# A nanobody against a charged helical face of a DUF86 protein

A binder for this site on a DUF86 domain-containing protein from Micrococcales faces a mixed chemical problem. Nonpolar helical surface lies among acidic and basic side chains, so covering it means also approaching charges that are costly to strip of water.

The target sequence is: MPALLADIARFAASARRVTARGHARFVDPDDDEQRRIARSLVVDLSSAADRLPASFRDARPEIDWSGIRAVRNYVAHDYDGTDMEVLWRVVAVEFPRIADALSA

The starting nanobody is: QVQLQESGGGLVQAGGSLRLSCAVSGITASNYNMYWYRQAPGKQRELVAIIERDGTTTYADSAKGRFTISRDNTKNTVYLQMDNLKPEDTAVYYCNAARFILDYWGQGTQVTVSS

Backbone model:
Amino acid sequence: MPALLADIARFAASARRVTARGHARFVDPDDDEQRRIARSLVVDLSSAADRLPASFRDARPEIDWSGIRAVRNYVAHDYDGTDMEVLWRVVAVEFPRIADALSA
Amino acid sequence: QVQLQESGGGLVQAGGSLRLSCAVSGITASNYNMYWYRQAPGKQRELVAIIERDGTTTYADSAKGRFTISRDNTKNTVYLQMDNLKPEDTAVYYCNAARFILDYWGQGTQVTVSS
Repeated sequence: MPALLADIARFAASARRVTARGHARFVDPDDDEQRRIARSLVVDLSSAADRLPASFRDARPEIDWSGIRAVRNYVAHDYDGTDMEVLWRVVAVEFPRIADALSA
Repeated sequence: QVQLQESGGGLVQAGGSLRLSCAVSGITASNYNMYWYRQAPGKQRELVAIIERDGTTTYADSAKGRFTISRDNTKNTVYLQMDNLKPEDTAVYYCNAARFILDYWGQGTQVTVSS
């Protein structure tokens, strides 16, 4: 379990770096590199969260575990319709807050 | 049916104040991260302020020290208090509720600041 929490913290740190590179680069129609990184972070963080014991997740109802799973499903099934602004907010707001909540 | 309805916009002189309201129905506002965005003619929409589900607030640099986002859970309403307004604050202001893939927008309210 400590390794999973460390992984989530590492993925959140990567999310902060994507955010720091800026929204303009994130949404650039000619450069999808940051959006590809963000999609990978969604998969990686959600996989680590699913591997946490259910009792651990149940003890933290303030974390939106179903929302984490929903965004993974969204990214996996909607390649042409993926909303860049939804993905940006997940990386810029939701993921850092999940990491902060788990460290508290 | 989810609705976000902005109000409180208008014409104000530079240095003045306005309080924008976002009345929320169909969802509970405190279960979402609530945002204020603005868009001036010919410009891209930009973030102004966030109030997160836990009450944490964040402001764009252009808004810090002048604007205050708040929430009244008994009225299911989010506010943007705008003080010391400047002509560059002229824009349509939009309320947004978001949580992971969930994303709802209001129709906007016009704020015009005259010099």

Nothing here is measured in the laboratory: structures and outcomes alike are computed predictions. Numbering runs sequentially along each chain, not by an antibody scheme. Each mutant is built from, and compared with, the best design so far, called the reference.

## The CDR3 tip and nearby salt bridges

Introduced into the starting nanobody, the Phe100 to Ile swap impairs predicted binding. In the reference, this CDR3 residue lies against target Asp64, Gly67, Ile68, Val71, Glu94 and Ile98, and forms a backbone hydrogen bond with Glu94. The mutant cannot be placed reliably on the target. Ile is also nonpolar, so its shorter, beta-branched shape may be the difficulty.

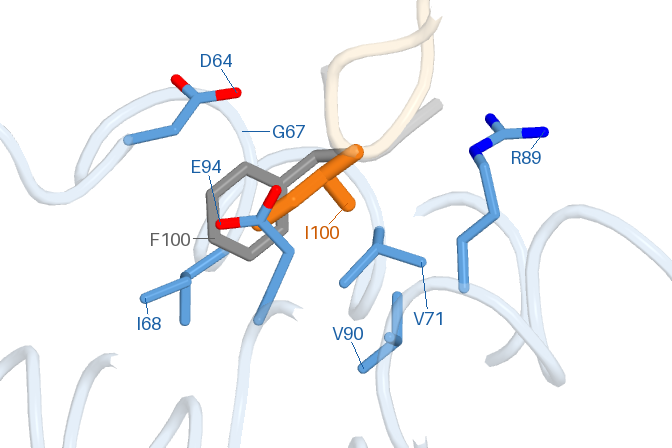
Binder Phe100 to Ile, with the old side chain gray, the new one orange, and target residues including Gly67, Ile68 and Val71 blue. Throughout, dashed lines are the polar contacts of just the one model drawn; the discussion ignores those that don't recur across predictions.

Swapping binder Glu52 to Gln together with Arg99 to Ile is a large step backward in predicted binding. Glu52 in CDR2 pairs with target Arg97, and Arg99 in CDR3 with target Asp64. Neutral replacements cannot form these salt bridges, and no dependable complex emerges, although the cost cannot be divided between the swaps.

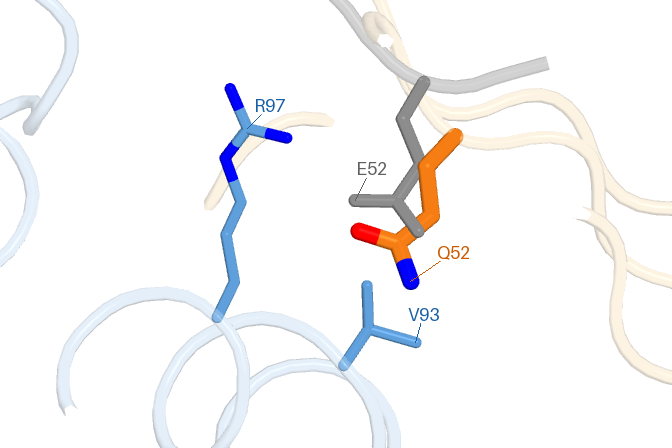
Binder Glu52 to Gln beside target Val93 and Arg97.

In the model, Phe100 to Gly appears to leave the nanobody far worse at binding. Gly removes the whole side chain that rests on target Ile68 and Val71, and the binding position becomes uncertain. Lost nonpolar burial is the likely cause.

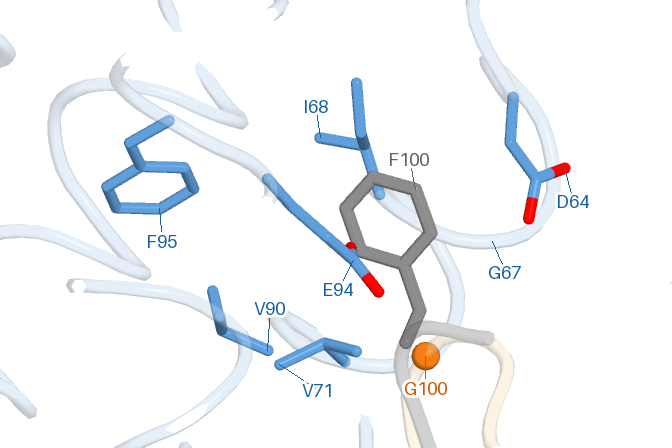
Binder Phe100 to Gly near target Gly67, Ile68, Val71 and Glu94.

## CDR1 and CDR2 around target Glu94

Binder Arg53 to Tyr produces weaker predicted binding. Arg53 in CDR2 forms a salt bridge with target Glu94, whereas the mutant has no well-defined placement. A neutral phenol is presumably a poor substitute for a positive charge beside this carboxylate.

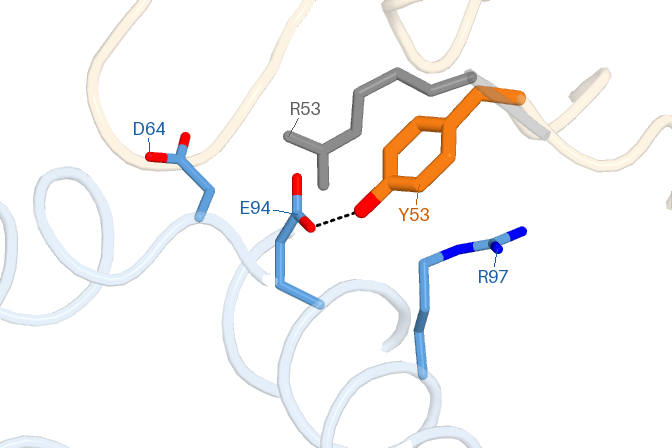
Binder Arg53 to Tyr with target Asp64, Glu94 and Arg97.

Binder Asn33 to Tyr is a loss for computed binding. The small CDR1 amide hydrogen-bonds to target Glu94 in the reference. The mutant's contacts are too uncertain to read, but a long aromatic side chain may be too bulky here.

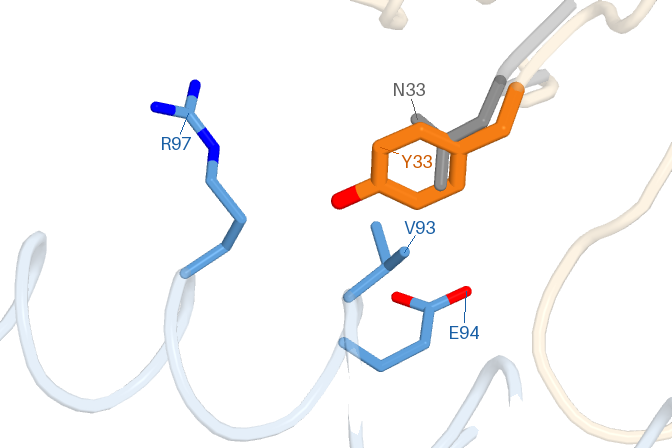
Binder Asn33 to Tyr near target Val93, Glu94 and Arg97.

## CDR3 and the target's charged residues

The binder's Phe100 to Arg swap severely impairs modelled binding. Phe covers target Ile68, Val71 and Ile98, while Arg yields no credible complex. Although target Asp64 and Glu94 are close, they probably cannot repay the cost of putting a charge on this nonpolar patch.

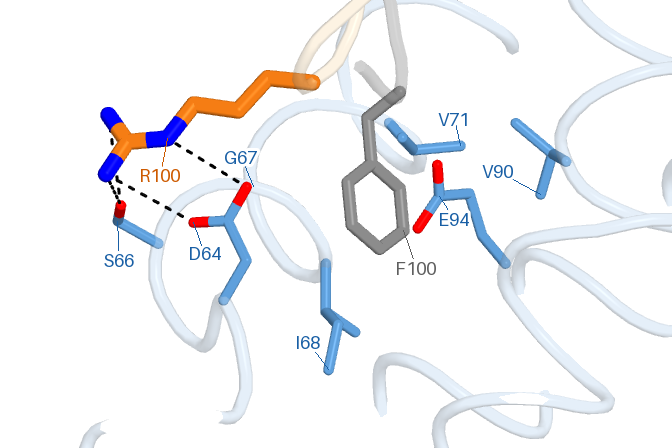
Binder Phe100 to Arg among target Asp64, Ile68, Val71 and Glu94.

In terms of predicted binding, binder Glu52 to Ala with Asn96 to Tyr falls far behind the reference. Ala cannot keep the salt bridge to target Arg97, and Tyr adds bulk where Asn96 only grazes target Arg89. The mutant's placement is unresolved. Both double swaps that neutralize Glu52 fare badly, which suggests that its charge matters, but neither isolates it.

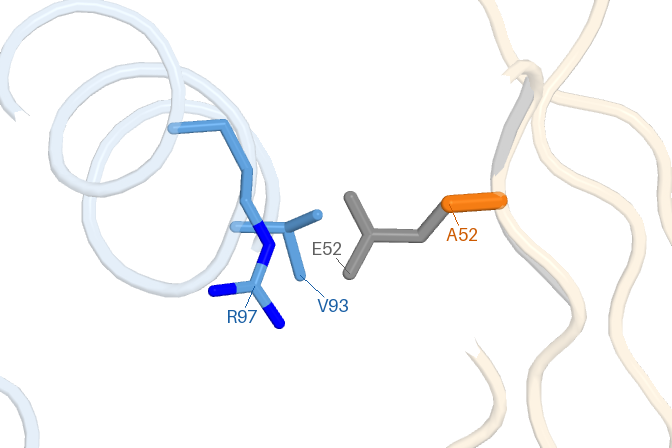
Binder Glu52 to Ala, overlaid on the reference pose, with target Val93 and Arg97.

In the model, Ala98 to Gly appears to make the nanobody better at binding, and this mutant becomes the reference. Ala98 rests against target Arg89, whereas Gly merely brushes target Glu94. Elsewhere, binder Arg53 gains packing against target Arg97. Removing the methyl group may let CDR3 settle differently, though the contacts alone do not explain the gain.

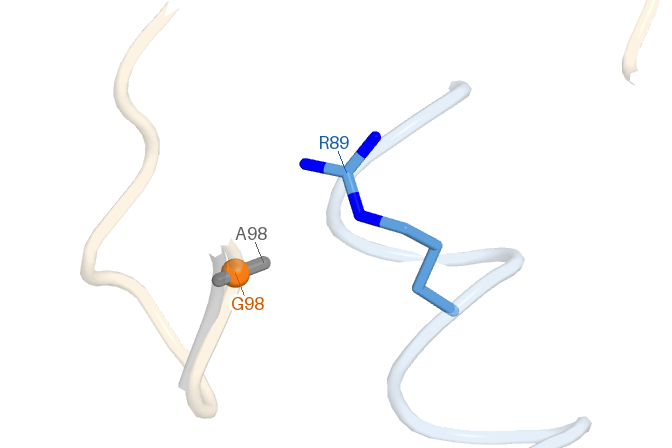
Binder Ala98 to Gly beside target Arg89.

Binder Arg99 to Ser combined with Phe100 to Met produces much weaker predicted binding. In the reference, Arg99 both leans on target Asp64 and pairs with its charge, while Phe100 covers the nonpolar patch. The mutant has no reliable pose, and this pair alone cannot show which swap is responsible.

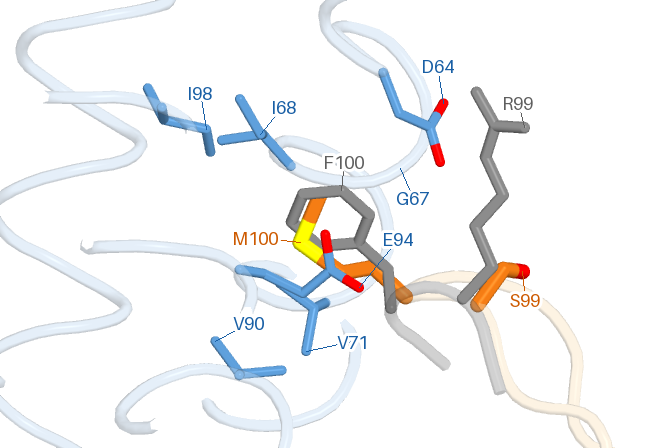
Binder Arg99 to Ser and Phe100 to Met near target Asp64, Ile68, Val71 and Glu94.

On its own, binder Arg99 to Ser is a large loss for computed binding. Ser has neither the reach nor the charge to engage target Asp64, which probably explains why the complex is again ill-defined. This swap could by itself account for the preceding result.

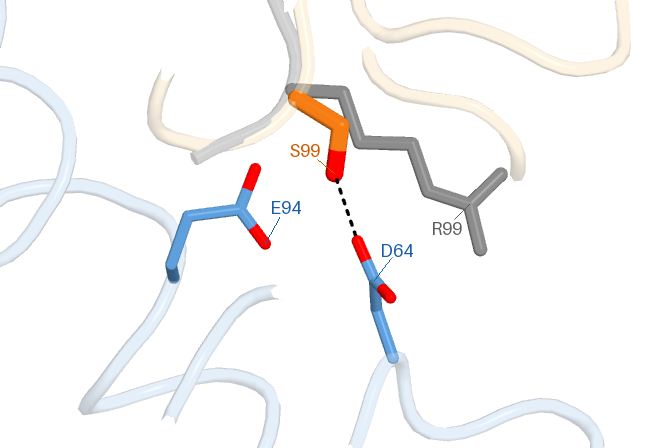
Binder Arg99 to Ser with target Asp64 and Glu94.

Placed in the reference, the Gly98 to Pro swap sharply impairs predicted binding. Gly has only a glancing contact with target Glu94 to lose, yet the mutant finds no convincing position. With Gly ahead of Ala, and Pro far behind Gly, this part of CDR3 seems to need backbone freedom or minimal bulk.

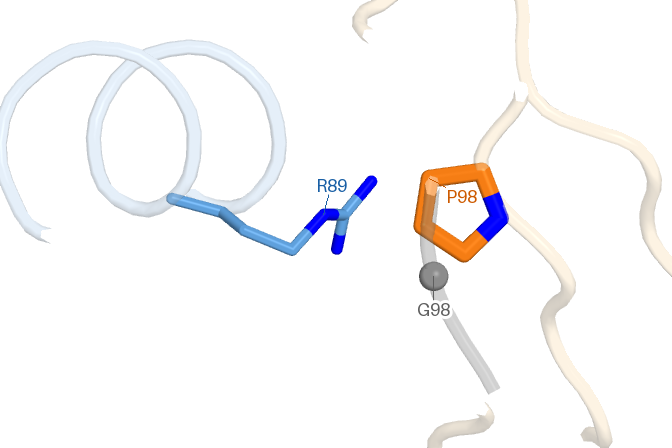
Binder Gly98 to Pro beside target Arg89.

## Packing along the target helices

Binder Ile101 to Val is neither a clear gain nor a clear loss in predicted binding, so the reference keeps Ile. Both side chains touch target Ala70, Val71 and Tyr74, suggesting that the extra carbon of Ile adds little.

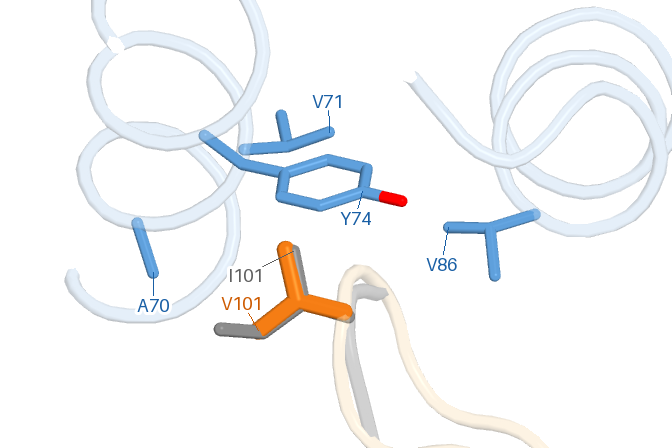
Binder Ile101 to Val with target Ala70, Val71 and Tyr74.

As modelled, Tyr35 to Leu with Phe100 to Met leaves the nanobody better at binding, and both swaps enter the reference. Leu35, like Tyr, lies against target Arg89. Met100 retains the backbone hydrogen bond to target Glu94 and the ring's packing partners, except target Ile98.

The surroundings also shift. Binder Tyr37 trades a hydrogen bond to target Arg89 for packing on target Glu85, binder Asn96 gains a hydrogen bond to that arginine, and binder Leu47 meets target His23. Binder Asp54 loses its salt bridge to target Arg97, and binder Arg99 its packing on target Asp64. This comparison alone cannot credit either swap.

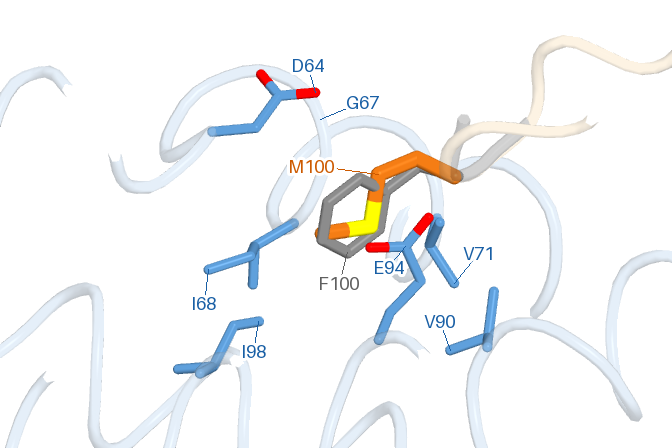
Binder Phe100 to Met among target Gly67, Ile68, Val71 and Ile98.

Returning binder Met100 to Phe produces essentially unaltered predicted binding, and Met stays. The ring regains contact with target Ile98 without evident benefit, so a flexible thioether seems to cover the patch about as well. Because this mutant retains Leu35, the preceding gain most likely comes from Tyr35 to Leu.

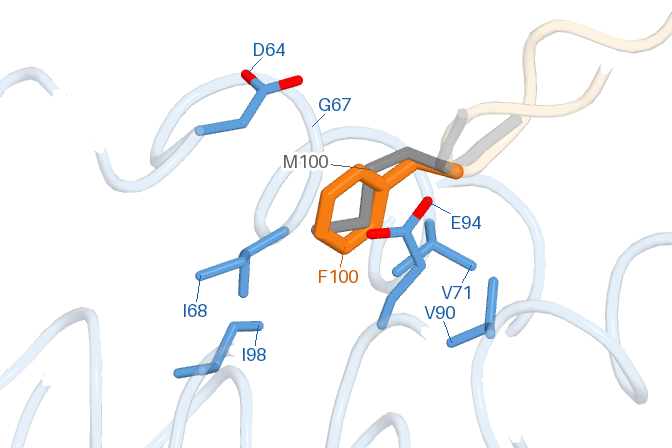
Binder Met100 to Phe among target Ile68, Val71, Glu94 and Ile98.

Binder Leu35 to Ala is a loss for predicted binding. Leu reaches target Arg89, while Ala makes no persistent contact with the target. A medium-sized side chain appears to suit this position, with Ala too short and Tyr perhaps crowding its neighbours.

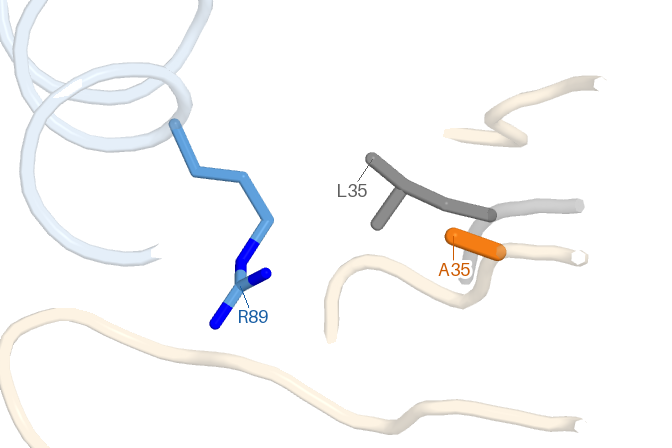
Binder Leu35 to Ala beside target Arg89.

The binder's Asn33 to Ile swap boosts predicted binding and is carried forward. Asn touches target Val93 and hydrogen-bonds to Glu94. Ile gives up that bond and nestles against target Arg89, Val93 and Glu94. A compact hydrocarbon plausibly suits the valine and the aliphatic stems of the charged residues, without the bulk of Tyr.

Binder Glu52 also gains a salt bridge to target Arg97, and binder Met100 a backbone hydrogen bond to target Arg89, which binder Leu35 no longer touches. Binder Arg53 separates from target Arg97, losing packing but possibly easing repulsion.

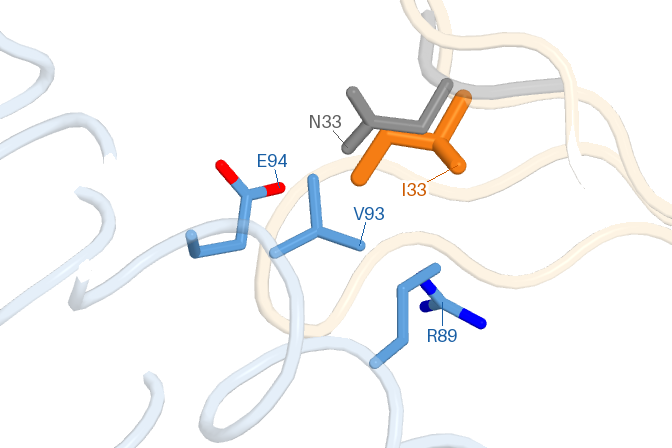
Binder Asn33 to Ile with target Arg89, Val93 and Glu94.

## The assembled interface

The best design combines Asn33 to Ile, Tyr35 to Leu, Ala98 to Gly and Phe100 to Met. It is predicted to bind far better than the starting nanobody, and its interface is modelled with confidence.

Its sequence is: QVQLQESGGGLVQAGGSLRLSCAVSGITASNYIMLWYRQAPGKQRELVAIIERDGTTTYADSAKGRFTISRDNTKNTVYLQMDNLKPEDTAVYYCNAGRMILDYWGQGTQVTVSS

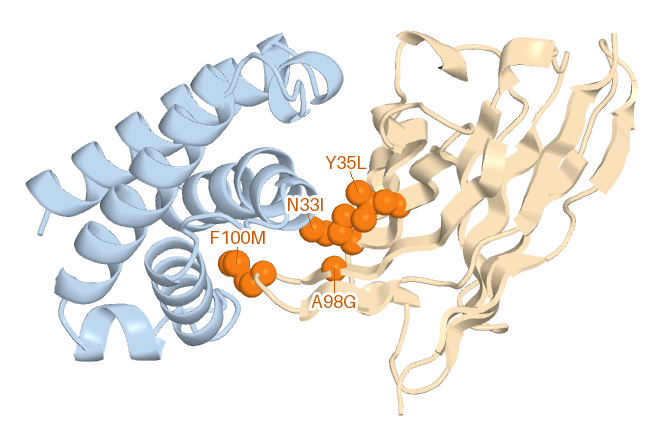
The whole final complex, with the target pale blue, the binder pale orange, and side chains that differ from the start as orange spheres.

The predictions favor a large nonpolar side chain, Met or Phe, at binder position 100 against target Gly67 and Ile68, and Ile or Val at 101 against target Ala70, Val71 and Tyr74. They prefer Gly at binder position 98 and medium aliphatic residues in CDR1, namely Ile33 and Leu35.

Around this core they favor complementary charges: binder Arg99 for target Asp64 (although that pairing is not evident in the final complex), binder Arg53 for target Glu94 and, less certainly, binder Glu52 for target Arg97. Binder Asp103 also pairs with target Arg89, and framework Tyr37 and Trp105 meet target Glu85, but these positions are untested.

The predictions argue against neutralizing binder Arg53 or Arg99, and against Ile, Gly or Arg at 100, Pro at 98, Tyr at 33 and Ala at 35.